Scientist: The target is a DUF488 family protein from the Terrabacteria group. The site is mostly helical, with leucines bordered by arginines and acidic residues.

The target sequence is MTSTQVRVQRVYDTRRADGGARVLVDRVWPRGISKKDLHLDDWNSDVAPSSGLRKWYGHDPGKFAEFRRRYHAELREPNARQALERLLDQARDGVLVLLTATKDVEHSHAAVLADLLQR

The starting antibody Fv is VH: EVQLVQSGAEVKKPGSSVKVSCKASGGIFRLYAYSWVRQAPGQGLEWMGGILSIIDFANYAQKFQGRVTITADESTSTAYMELSSLRSEDTAVYYCARPGSGSGLQPWELLSWGQGTLVTVSS VL: NFMLTQPHSVSESPGKTVTISCTRSSGSIGSNYVYWYQQRPGSAPTTVIYRNSNRPSGVPDRFSGSIDSSSNSASLTISGLKTEDEADYYCQSFDSSVESAVFGGGTKLTVL

Colleague: The structures and effects we discuss all come from computation, not experiment. Binder residues are marked HC for heavy chain or LC for light chain, and unmarked residues are the target's. Numbering is sequential along each chain.

Scientist: HC I55, in CDR-H2, lies against L75, R76 and R81, and its backbone hydrogen-bonds to R76. Is HC I55D predicted to retain less affinity than the start?

Colleague: Yes, far less, and the mutant has no reliable placement. Nearby arginines might seem inviting for aspartate, but this position probably needs nonpolar packing.

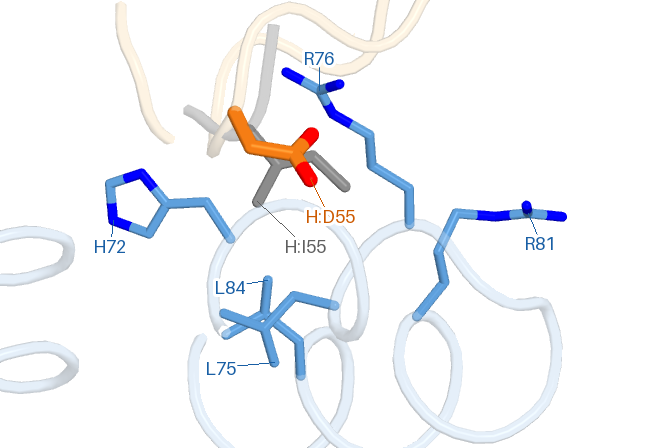
HC I55D overlaid on the earlier complex near L75, R76 and R81, with the old side chain gray, the new one orange and target residues blue. These views use one predicted model apiece and draw its polar contacts as dashes; the discussion ignores those that don't recur across predictions.

Scientist: HC R30 hydrogen-bonds to the backbone from L116 to R119, HC Y32 grazes R92, and the HC S101 backbone bonds to R92. How would you describe the impact of HC R30L+Y32N+S101T on binding?

Colleague: Negative, by prediction, with no dependable structure. Leucine cannot make arginine's side-chain hydrogen bonds, though any of the three substitutions could contribute.

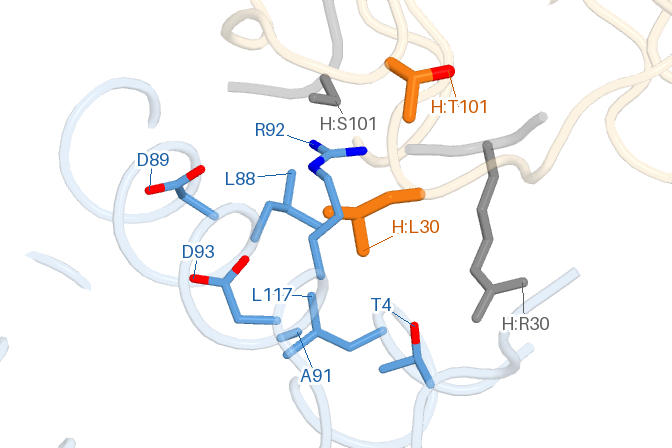
HC R30L+S101T overlaid on the earlier complex near R92 and L117.

Scientist: HC Y32 and HC S101 meet R92, while HC G102 brushes D89. Does HC Y32L+S101D+G102L help or hurt?

Colleague: It is predicted to hurt, and its contacts are uncertain. Replacing a flexible glycine may strain CDR-H3, but that effect isn't isolated.

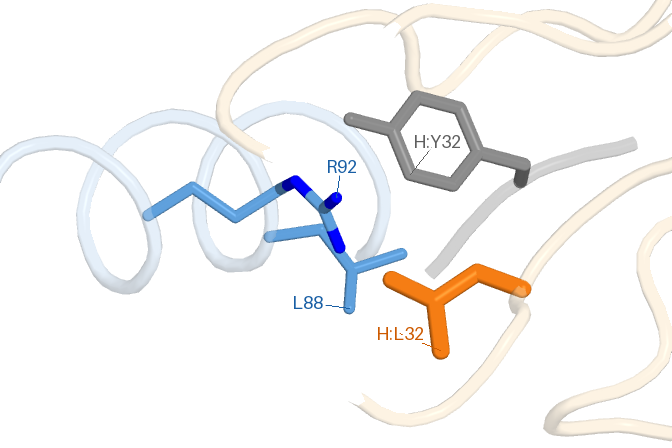
HC Y32L near L88 and R92.

Scientist: LC E99 forms a salt bridge with R81, which HC I55 also touches. Would HC I55Y + LC E99K retain less affinity than the start?

Colleague: Yes, less is expected, and no clear arrangement emerges. Lysine could repel R81, and tyrosine may be too bulky.

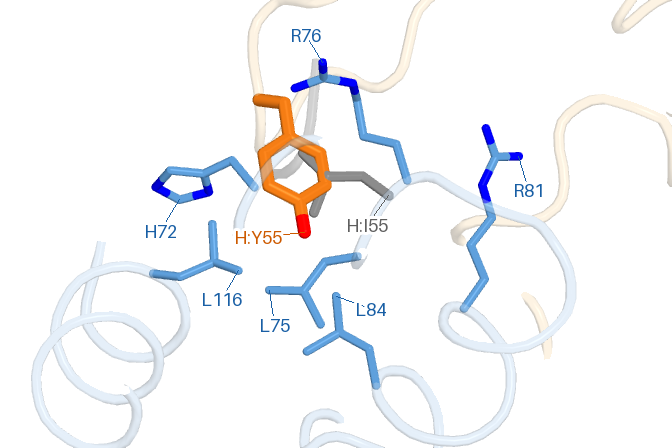
HC I55Y near L75, R76 and R81.

Scientist: What is the impact of HC R30W alone, replacing the arginine that holds the target's C-terminal backbone?

Colleague: Negative, the predictions suggest. The mutant's position is uncertain, but tryptophan probably cannot match arginine's ability to donate hydrogen bonds to several carbonyls at a helix end.

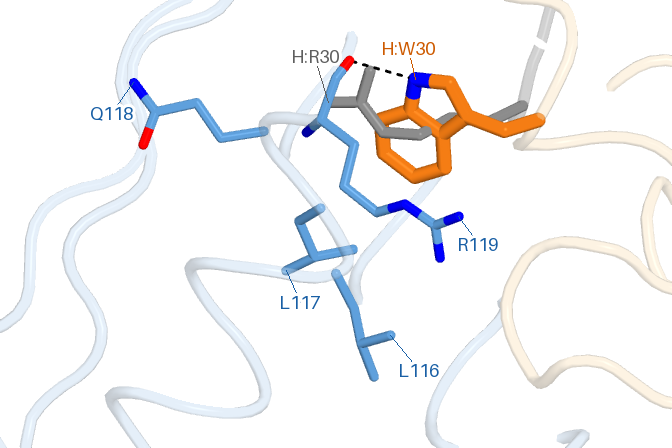
HC R30W beside L116 through R119.

Scientist: HC I28 rests on S3. Does HC I28M+R30W+Y32F, which also changes that arginine and the tyrosine near R92, help or hurt?

Colleague: It hurts predicted binding, again without a trustworthy structure. The added substitutions fail to rescue HC R30W, so the start remains the best design so far.

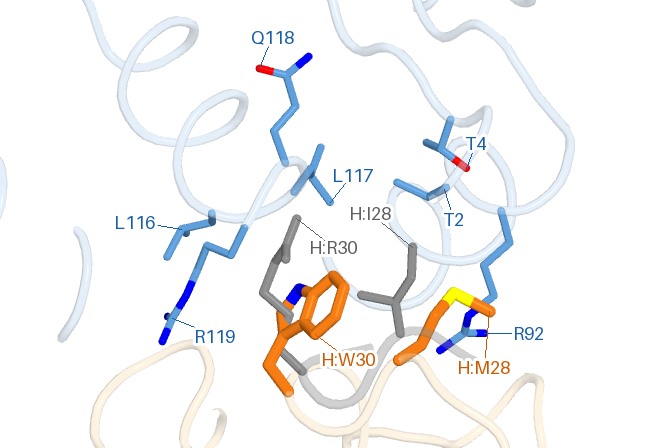
HC I28M+R30W near T4, L117 and R119.

Scientist: HC I28Q puts an amide in place of the isoleucine touching S3. Does it retain less affinity?

Colleague: No, it is predicted to hold more, and it carries forward. Glutamine contacts M1 and the HC D56 backbone bonds to R76, although HC R30 loses its bonds to L117 and Q118. A polar residue may suit the target's largely polar N-terminus.

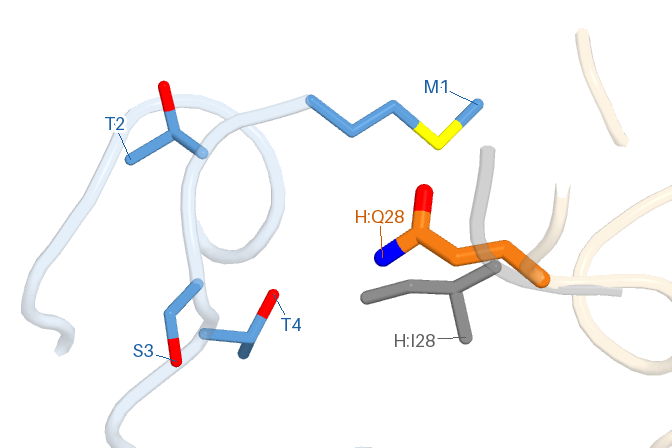
HC I28Q beside M1 through T4.

Scientist: HC L105, in CDR-H3, contacts L84, E85 and L88, with a backbone bond to E85. How would you describe the impact of HC L105N?

Colleague: Positive in the predictions, so it stays. Asparagine lies against E85 and D89, where a neutral amide plausibly fits better. HC Q28 and HC L31 gain contact with R92, and HC L52 with L88, while backbone bonds from HC D56 to R76 and HC G104 to E85 disappear.

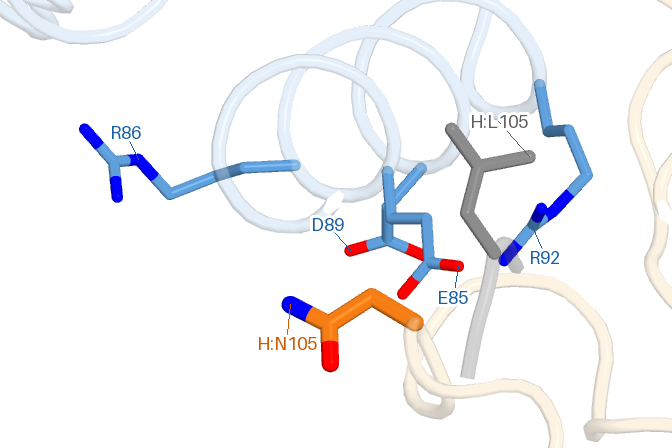
HC L105N near E85 and D89, with the old binder overlaid on the new complex.

Scientist: HC F57 leans on R76 and R81, and HC P107 on E85. Does HC F57Y+P107F help or hurt?

Colleague: It helps computed binding, and both are kept. HC Y57 touches the same arginines, HC F107 has no consistent partner, and HC G104 loses a backbone bond to R92. These contacts don't explain the gain.

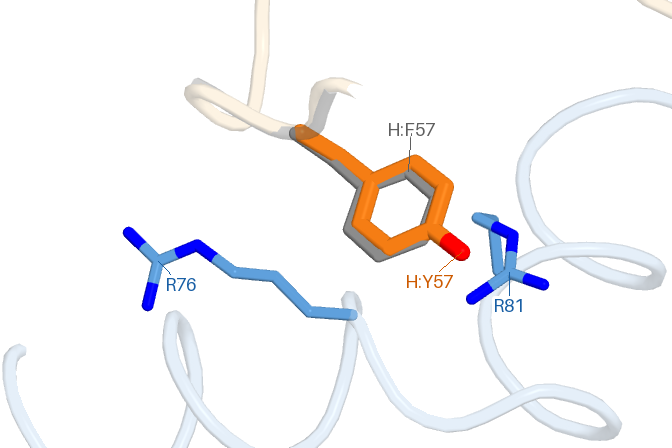
HC F57Y beside R76 and R81.

Scientist: HC L31, in CDR-H1, now touches R92 and bonds to it through its backbone. Does HC L31Y retain less affinity than the best design so far?

Colleague: Yes, much less, as modelled. Tyrosine reaches L88, R92 and L117 and bonds to the L117 backbone. However, its own backbone bond to R92 goes, as does that from HC G104 to D89. Fitting the ring here may disturb the surrounding loops.

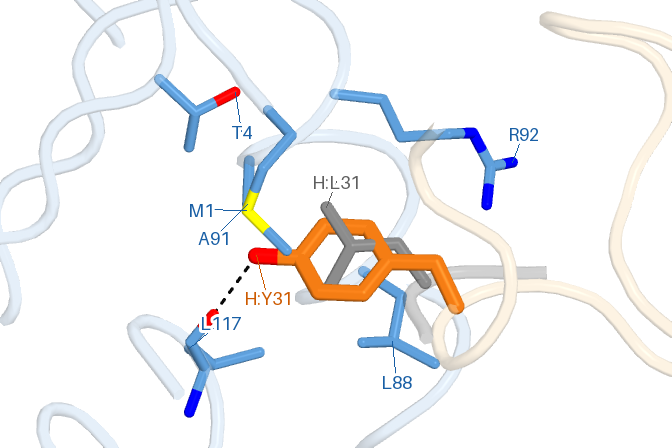
HC L31Y among L88, R92 and L117.

Scientist: HC Q28 bonds to T4 and, like HC L31, touches R92, while HC L52 touches L88. What is the impact of HC Q28I+L31Y+L52F?

Colleague: Negligible, by prediction, so it isn't kept. HC I28 meets T4 and HC F52 meets L88. The tyrosine now also reaches A91 and keeps the R92 bond, but HC I54 loses L88 and L117. The accompanying substitutions apparently offset tyrosine's cost.

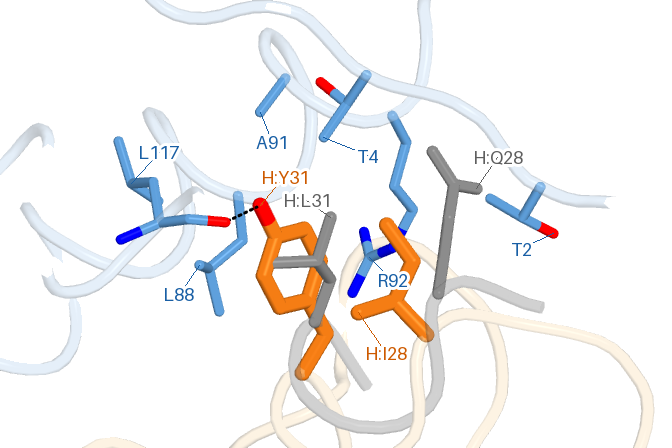
HC Q28I+L31Y near T4, A91 and R92.

Scientist: Unlike HC L31 at R92, HC A33 and HC W108 make no lasting target contact. Does HC L31Y+A33F+W108Q help or hurt?

Colleague: It is predicted to help, and all three carry forward. HC Y31 nestles among L88, A91, R92 and L117, with both the R92 and L117 bonds. HC Y57 gains a bond to R81, which HC F107 now touches, though some contacts go, including HC L52 with L88. Neither HC F33 nor HC Q108 steadily touches the target, so one or both may reshape the loops to accommodate tyrosine.

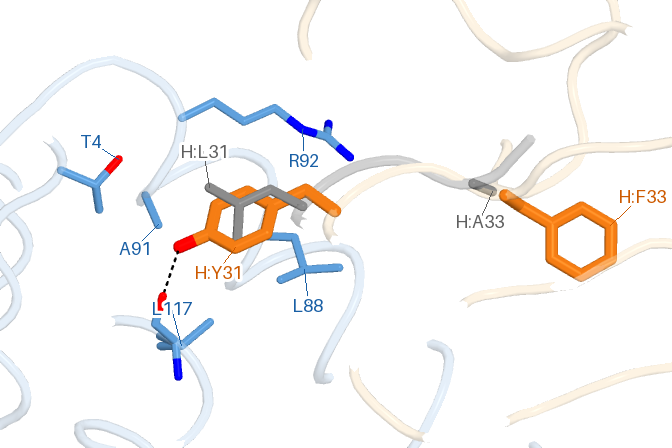
HC L31Y+A33F with L88, A91, R92 and L117.

Scientist: HC N105 now only skims E85. Does HC N105S retain less affinity than the best design so far?

Colleague: No, about the same is expected, and asparagine stays. Serine grazes E85 and D89, and HC G104 loses its bond to D89. Either small, neutral polar residue seems acceptable.

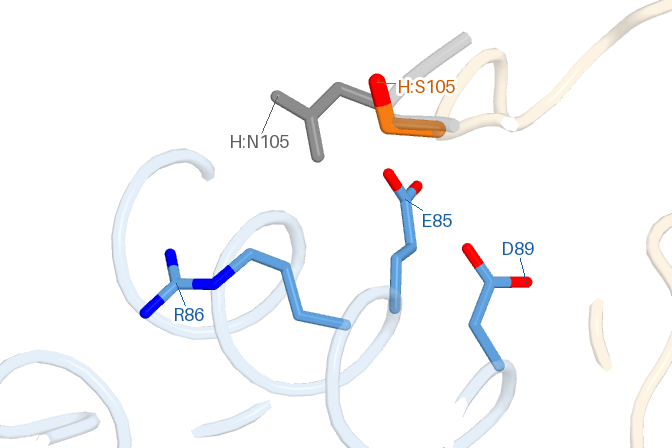
HC N105S near E85 and D89.

Scientist: HC Y31 sits between L88 and L117, with HC N105 beside E85. How would you describe the impact of HC Y31V+N105D?

Colleague: Strongly negative, as computed. Valine touches only M1 and L88, aspartate puts negative charge beside E85, and HC Q28 loses its T4 bond. Lost packing and repulsion may both matter.

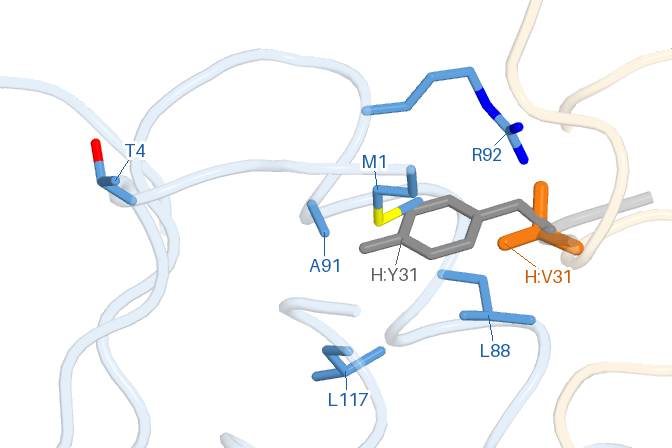
HC Y31V near M1, L88 and L117.

Scientist: HC I55 now contacts L75, R76, R81 and L84. Does HC I55V help or hurt?

Colleague: Neither, in the predictions, so isoleucine stays. Valine keeps R76 and L84 and the backbone bond to R76, while CDR-H3 gains contacts with E85. A smaller branched hydrophobe apparently suffices.

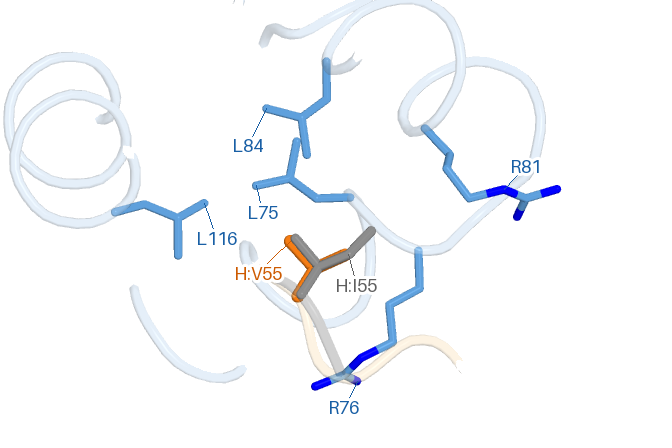
HC I55V near L75, R76 and L84.

Scientist: HC Y57 lies against R76 and R81 and bonds to R81. Does HC Y57Q retain less affinity?

Colleague: Yes, predicted affinity falls. Glutamine bonds to the R76 backbone but gives up the ring's contacts, and gains at HC R30 and HC L52 don't compensate. An aromatic face probably suits these arginines better.

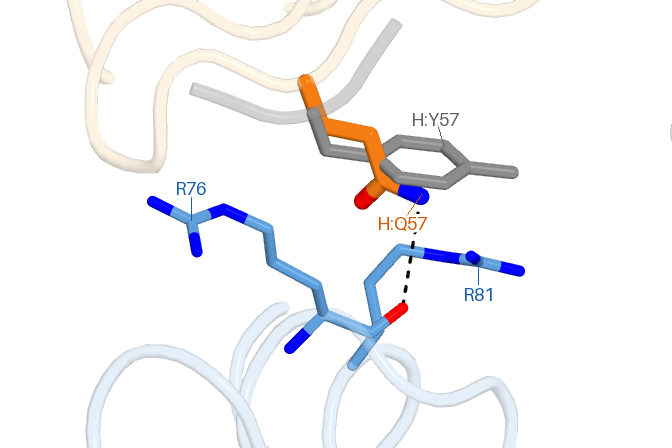
HC Y57Q beside R76 and R81.

Scientist: HC F107 touches R81 and E85, HC N105 skims E85, and HC Y57 spans the arginines. What is the impact of HC Y57Q+N105H+F107K?

Colleague: A large predicted loss. Glutamine bonds to R81 and the R76 backbone, and histidine's backbone bonds to D89, but lysine brings positive charge near R81 and HC I55 loses L75. Repulsion may compound the loss of aromatic packing, though histidine's share is unknown.

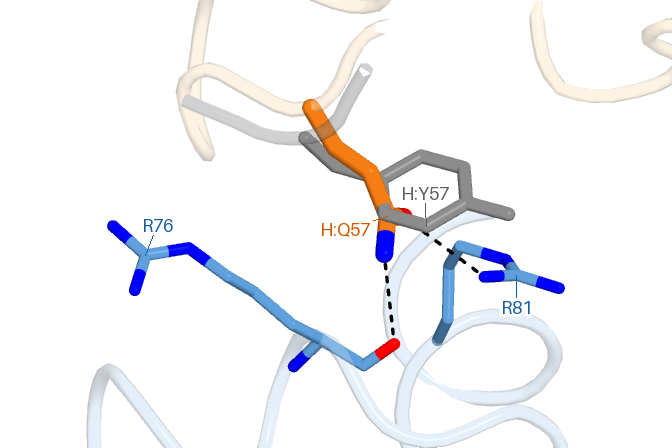
HC Y57Q in the triple mutant, beside R76 and R81.

Scientist: Which design is best overall?

Colleague: The one carrying HC I28Q+L31Y+A33F+F57Y+L105N+P107F+W108Q, with LC unchanged. It is predicted to bind far better than the start, with a confidently modelled interface.

Its sequence is VH: EVQLVQSGAEVKKPGSSVKVSCKASGGQFRYYFYSWVRQAPGQGLEWMGGILSIIDYANYAQKFQGRVTITADESTSTAYMELSSLRSEDTAVYYCARPGSGSGNQFQELLSWGQGTLVTVSS VL: NFMLTQPHSVSESPGKTVTISCTRSSGSIGSNYVYWYQQRPGSAPTTVIYRNSNRPSGVPDRFSGSIDSSSNSASLTISGLKTEDEADYYCQSFDSSVESAVFGGGTKLTVL

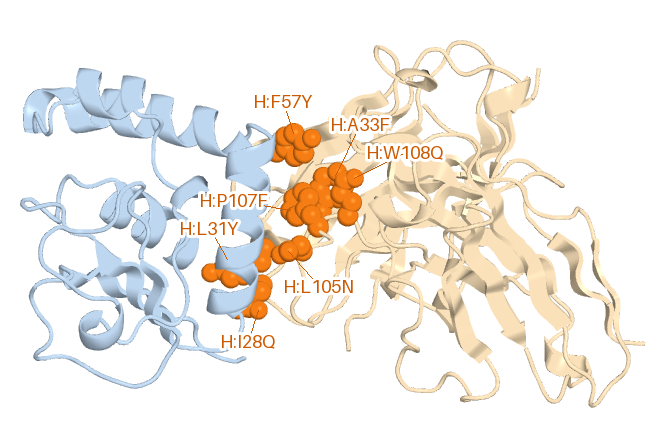
The final complex, with the target pale blue, the binder pale orange and side chains that differ from the start as orange spheres.

Scientist: What does this target want from a binder?

Colleague: The predictions favor hydrophobic side chains over its leucines: HC I54 against L88, L116 and L117, and isoleucine or valine at HC 55 against L84. Tyrosine at HC 31 spans L88, A91, R92 and L117, but is favored only with supporting substitutions, here HC A33F+W108Q.

Around that core, they favor HC R30 bonding to the C-terminal backbone, HC Q28 near the N-terminus, an aromatic ring at HC 57 against R76 and R81, and a small, neutral polar residue at HC 105. HC F107 and LC E99 also engage R81.

They argue against aspartate at HC 55, tryptophan at HC 30, glutamine at HC 57 and HC L31Y alone. Positive charge beside R81 and negative charge beside E85 also look unfavorable, though that evidence comes only from combined substitutions.